A minibinder against a bacterial DNA repair methyltransferase

The target was a bacterial methylated-DNA--protein-cysteine methyltransferase.

Target sequence: MNECLASLYHRTPVGWLRLEADARGLRRVAFAEGPGPDRPGEEAADALLRRAACELDEYFAGRRRDFTVPLSLEGQGTDFQRRVWQALRAIPYAHTQSYAELAAAVGCPRGARAVGQANHHNPLAIVIPCHRVVNAGGGLGGYAGGLAVKRQLLALEAAHRE

Starting binder sequence: SLIDEAKEKLRKLYNYMRENGIDDEEDDDAFDEALHSYFDEESEKVLNEYPELWMEVEDELDRLNQ

All structures were predicted, and every binding outcome was computed from them rather than measured.

The first mutant, Phe31→Asn/Met55→Asn, showed poorer predicted binding than the starting design, which remained the reference. Binder Met55, in helix 4, had rested against target Cys108, Arg110 and Gly111, while Phe31, in helix 2, had only grazed target Gln117. With small polar amides replacing these hydrophobic side chains, the binder could not be placed reliably. Lost nonpolar surface may have been responsible, but neither change could be blamed alone.

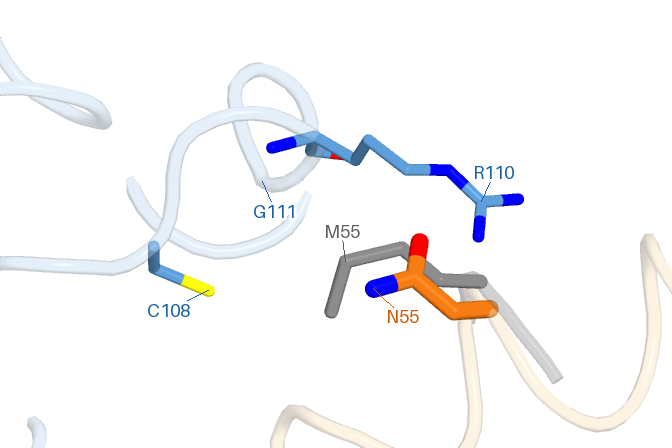
Met55→Asn beside target Cys108, Arg110 and Gly111, with the old side chain gray, the new one orange and target residues blue. The close-ups each come from a single predicted structure, whose polar contacts are dashed; only those that persist from model to model count as bonds in the text.

Asp28→Arg, in helix 2, was flagged for a possible gain in predicted affinity and became the reference. The aspartate had lain against target Gly141; the arginine kept that contact and also reached Gly116 and Gly142. Glycines leave the backbone exposed, and a longer side chain plausibly covered that surface better.

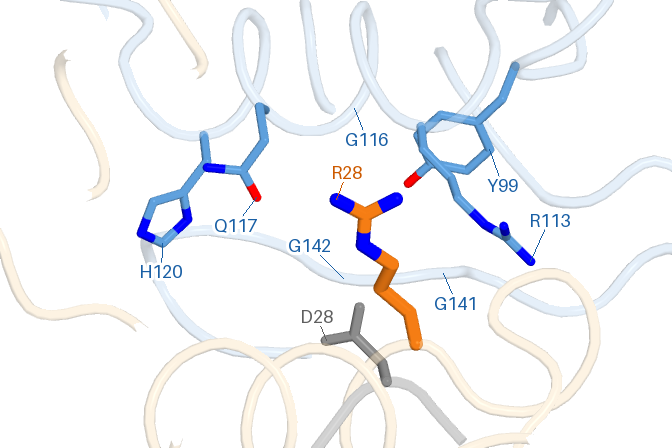
Asp28→Arg among target residues including Tyr99, Gly116, Gly141 and Gly142.

The Phe31→Ile/Asp32→His mutant outperformed the reference in the predictions, and both helix 2 changes were kept. Binder Asp32 had lacked a steady partner, whereas histidine hydrogen-bonded to target Gln117 and His120 and leaned on the latter. Binder Phe31 had contacted target Arg113 in the reference; isoleucine merely brushed Gln117. Elsewhere, binder Tyr14 gained a hydrogen bond to target Arg113, and binder Arg28 traded target Gly142 for contact with Tyr99 and a hydrogen bond to Asn135. The new polar contacts offered a likely explanation, although the changes were not tested separately.

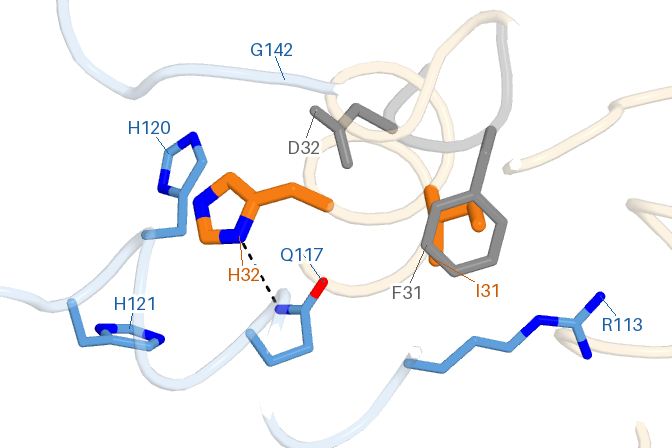
Phe31→Ile/Asp32→His near target Arg113, Gln117 and His120.

With Met55→Val, computed affinity declined relative to the reference, so methionine stayed. Both side chains touched target Arg110, leaving no obvious cause among the contacts. The shorter, β-branched valine may have covered the arginine's aliphatic stem less well, or suited helix 4 less.

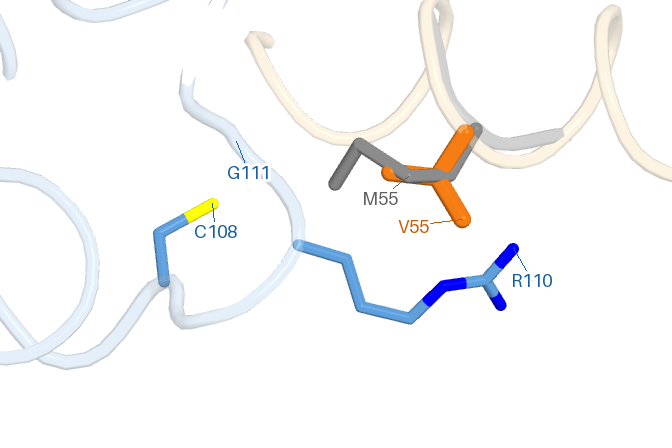
Met55→Val beside target Cys108, Arg110 and Gly111.

With Tyr50→Ser, the binder was expected to bind much less tightly, and the change was dropped. Neither residue at this loop position touched the target steadily. Binder Tyr14 lost its hydrogen bond to target Arg113, but binder Glu49 also ceased to lie near the like-charged target Asp79, which should have helped. These shifts hardly explained so large a loss; the ring may instead have supported the binder's own fold.

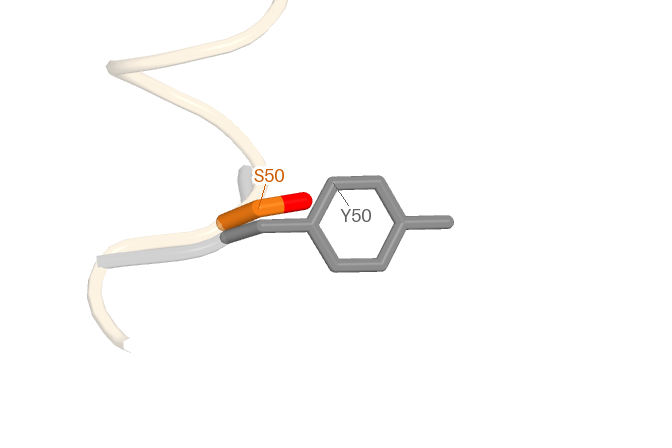
Tyr50→Ser, with no target residue near enough to be drawn.

The Pro51→Leu mutant showed far poorer predicted binding and was set aside. At the start of binder helix 4, proline had nestled against target Phe80 and Cys108. Leucine, although also nonpolar, gave no dependable arrangement of the complex, suggesting that hydrophobicity alone was not enough here.

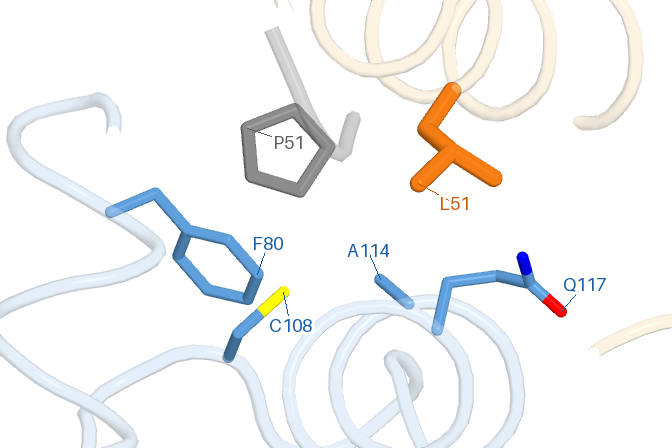
Pro51→Leu laid onto the earlier design's pose, near target Phe80, Cys108 and Ala114.

Pro51→Tyr was flagged for a possible large loss of predicted affinity, and proline was retained. An aromatic ring might in principle have paired with target Phe80, but the binder's placement again became uncertain. Together with leucine, this suggested that the site beside target Phe80 and Cys108 needed proline's compactness, its rigid backbone, or both.

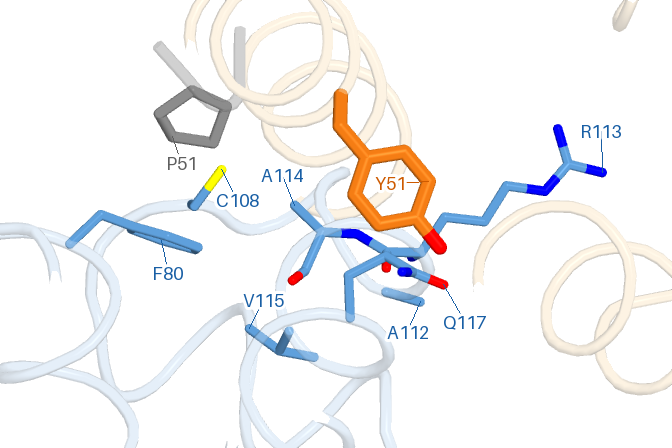
Pro51→Tyr laid onto the earlier design's pose, with target residues including Phe80, Cys108 and Ala114.

The Asp59→Trp mutant fell far short of the reference in modelled binding and was discarded. Asp59, in binder helix 4, had formed a salt bridge with target Arg110. A bulky, neutral indole could not supply that charge pairing, which probably contributed to the absence of any well-defined binding mode.

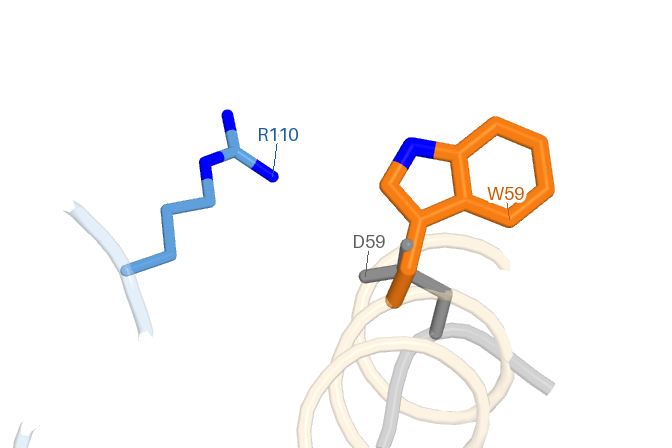
Asp59→Trp beside target Arg110.

For His32→Thr, computed affinity improved over the reference, and this mutant took its place. Threonine kept the hydrogen bond to target Gln117 and still lay against His120, although it no longer hydrogen-bonded to that ring. That bond therefore seemed dispensable. No new contact explained the gain, but a compact polar side chain may have fitted this part of helix 2 against the target more easily.

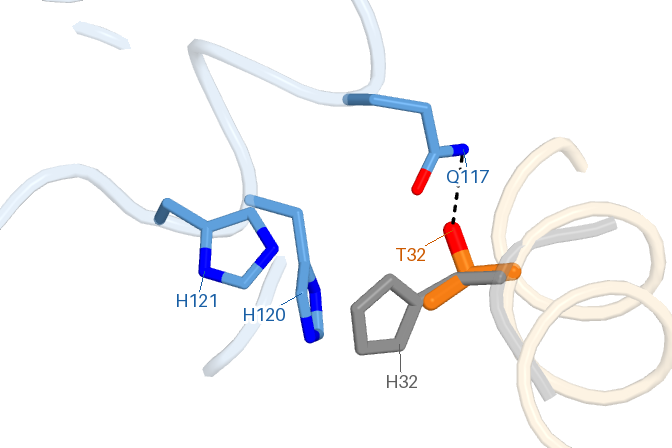
His32→Thr near target Gln117, His120 and His121.

With Leu13→Ala, in helix 1, the binder was expected to bind less tightly, so leucine stayed. Neither residue made steady contact with the target. Binder Tyr14 settled against target Arg113, and binder Thr32 and Trp54 against target Gln117, but the backbone-to-backbone hydrogen bond between binder Arg28 and target Gly141 disappeared. Trimming the leucine may have altered how the helices packed, disturbing the interface from a distance.

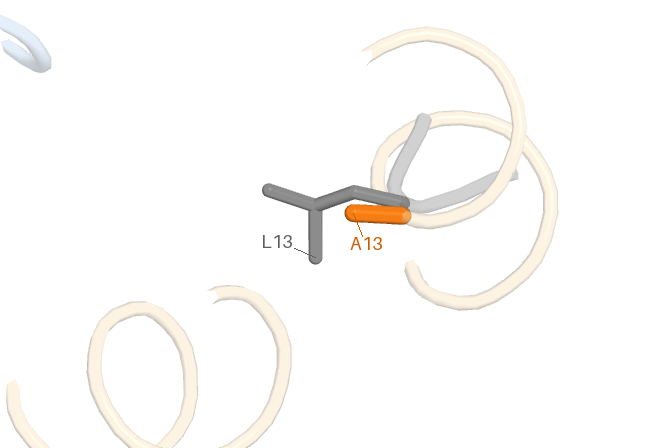
Leu13→Ala, with no target residue close enough to appear.

The Asp24→Pro mutant showed poorer predicted binding and was not kept. From the loop before helix 2, Asp24 had made a salt bridge with target Arg113 and a backbone hydrogen bond to Asn135; proline simply rested on Arg113. Neighbours stepped in, with binder Glu25 pairing with target Arg113, binder Tyr14 touching it, and the backbone of binder Glu26 bonding to target Asn135. These substitutes apparently did not make up for the original geometry.

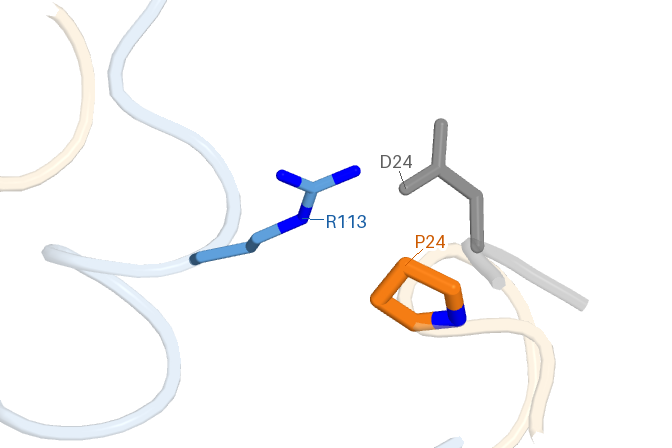
Asp24→Pro beside target Arg113.

Ser43→Leu/Met55→Val registered as a possible large loss of computed affinity, and neither change was adopted. Position 43, in binder helix 3, had no steady target partner before or after. Valine touched target Arg110 as methionine had, and binder Trp54 gained contact with target Gln117, so the contacts did not explain the result. Valine alone had cost less, hinting at an added penalty from leucine, although that comparison involved an earlier reference.

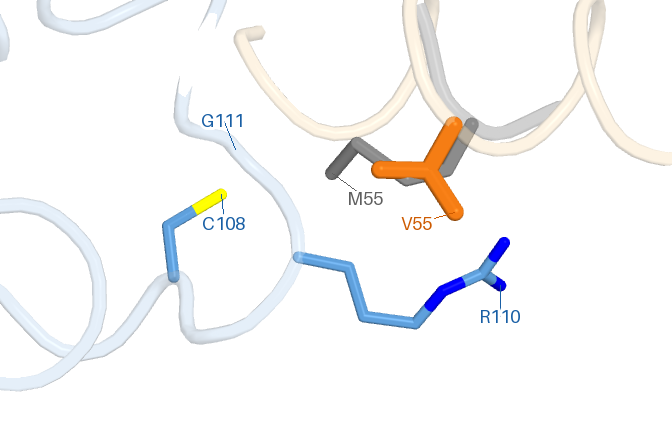
Met55→Val with target Cys108, Arg110 and Gly111.

The Asp24→Pro/Met55→Val mutant was predicted to underperform the reference by a wide margin and was rejected. Binder position 24 again lost its salt bridge to target Arg113 and its backbone bond to Asn135, while valine stayed against target Arg110. Binder Glu25 paired with target Arg113, and binder Tyr14 and Trp54 picked up target Arg113 and Gln117, respectively. Each change had been unfavorable alone, and their costs appeared to accumulate.

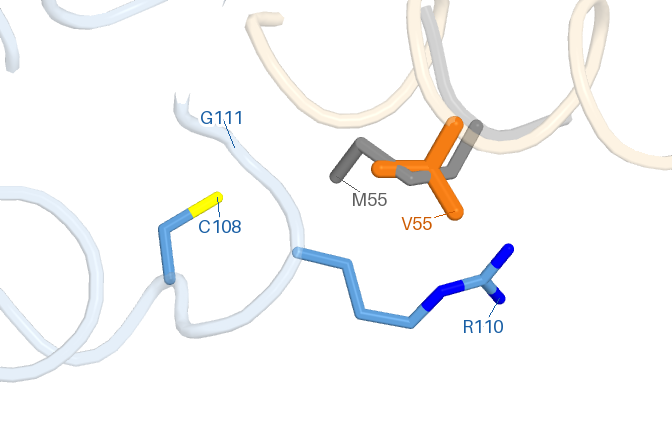
Met55→Val near target Cys108, Arg110 and Gly111.

For Asp29→Pro, modelled affinity declined sharply, and the reference stood. Binder Asp29 had lain against target Gly142 and hydrogen-bonded to the backbone of Tyr143; the mutant yielded no trustworthy complex. Proline has neither a polar side chain nor a backbone amide hydrogen, so it may have both removed that anchor and distorted helix 2.

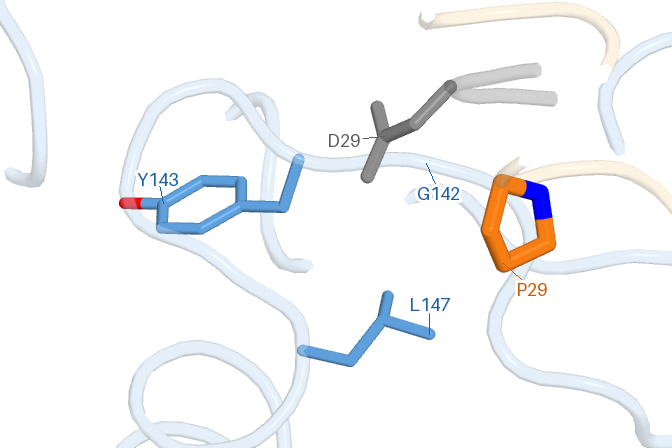
Asp29→Pro near target Gly142, Tyr143 and Leu147.

With Glu44→Val, the binder was expected to bind less tightly, and glutamate was retained. It had reached from helix 3 to hydrogen-bond with target His121, which valine scarcely touched. Both length and a polar tip seemed to matter here.

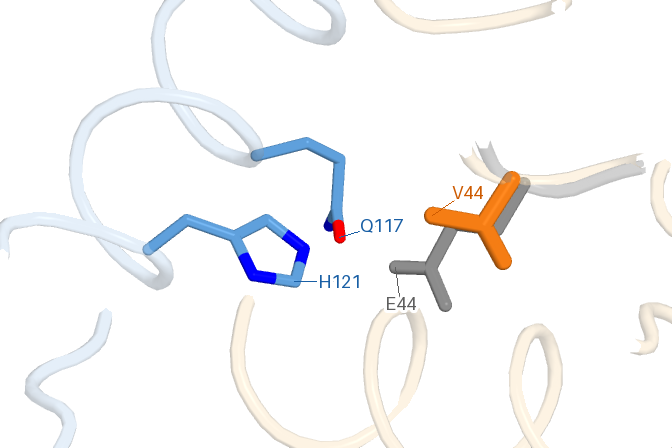
Glu44→Val near target Gln117 and His121.

The Thr32→Ser mutant showed far poorer predicted binding, so threonine stayed. Serine still touched target Gln117 but, despite its hydroxyl, lost the hydrogen bond to it, along with the contact with target His120. Binder Tyr14 gained contact with target Arg113. Threonine's methyl group may have supplied packing and oriented the hydroxyl. Histidine and threonine had each engaged both Gln117 and His120 of the target, as aspartate and serine had not.

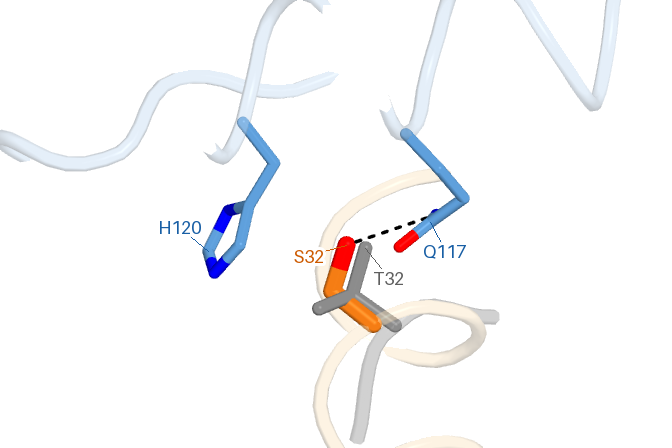
Thr32→Ser beside target Gln117 and His120.

The best design overall carried Asp28→Arg/Phe31→Ile/Asp32→Thr relative to the start, and it was predicted to bind far better, through a confidently modelled interface.

Final binder sequence: SLIDEAKEKLRKLYNYMRENGIDDEEDRDAITEALHSYFDEESEKVLNEYPELWMEVEDELDRLNQ

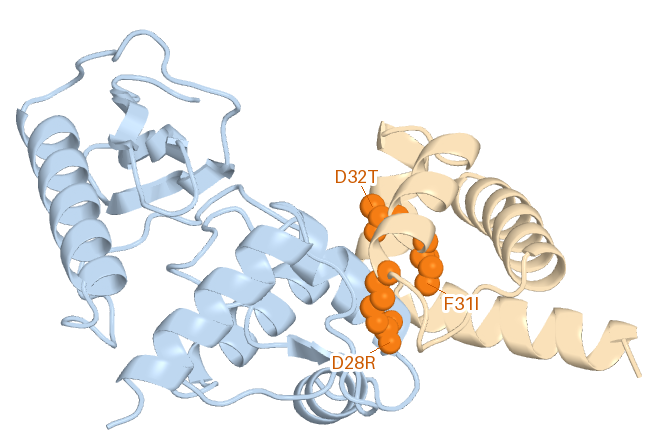
The whole final complex, with the target pale blue, the binder pale orange and the side chains that differ from the start as orange spheres.

Along binder helix 2, the predictions favored a long arginine at 28, reaching target Tyr99, Asn135 and Gly141, and an aspartate at 29, bonding to the backbone of target Tyr143. Position 32 did best with threonine, compact and polar yet able to engage both Gln117 and His120 of the target. Binder Leu35 also lay against target Gln117, while the separate value of binder Ile31 remained unknown.

Elsewhere, they favored acidic binder residues at 24 and 59 facing target Arg113 and Arg110, and a glutamate at 44 reaching target His121. Binder Asn48 and Glu49 met the target around Thr78, though neither was varied. Helix 4 supplied nonpolar contact, with proline at 51 against target Phe80 and Cys108, the unvaried tryptophan at 54 against target Arg113 and Ala114, and a flexible methionine at 55 against target Arg110. In the binder, the predictions argued against proline at 24 or 29, bulky replacements at 51 or 59, valine at 44 or 55, and serine at 32. They also disfavored shrinking Leu13 or Tyr50, which mattered without steadily touching the target.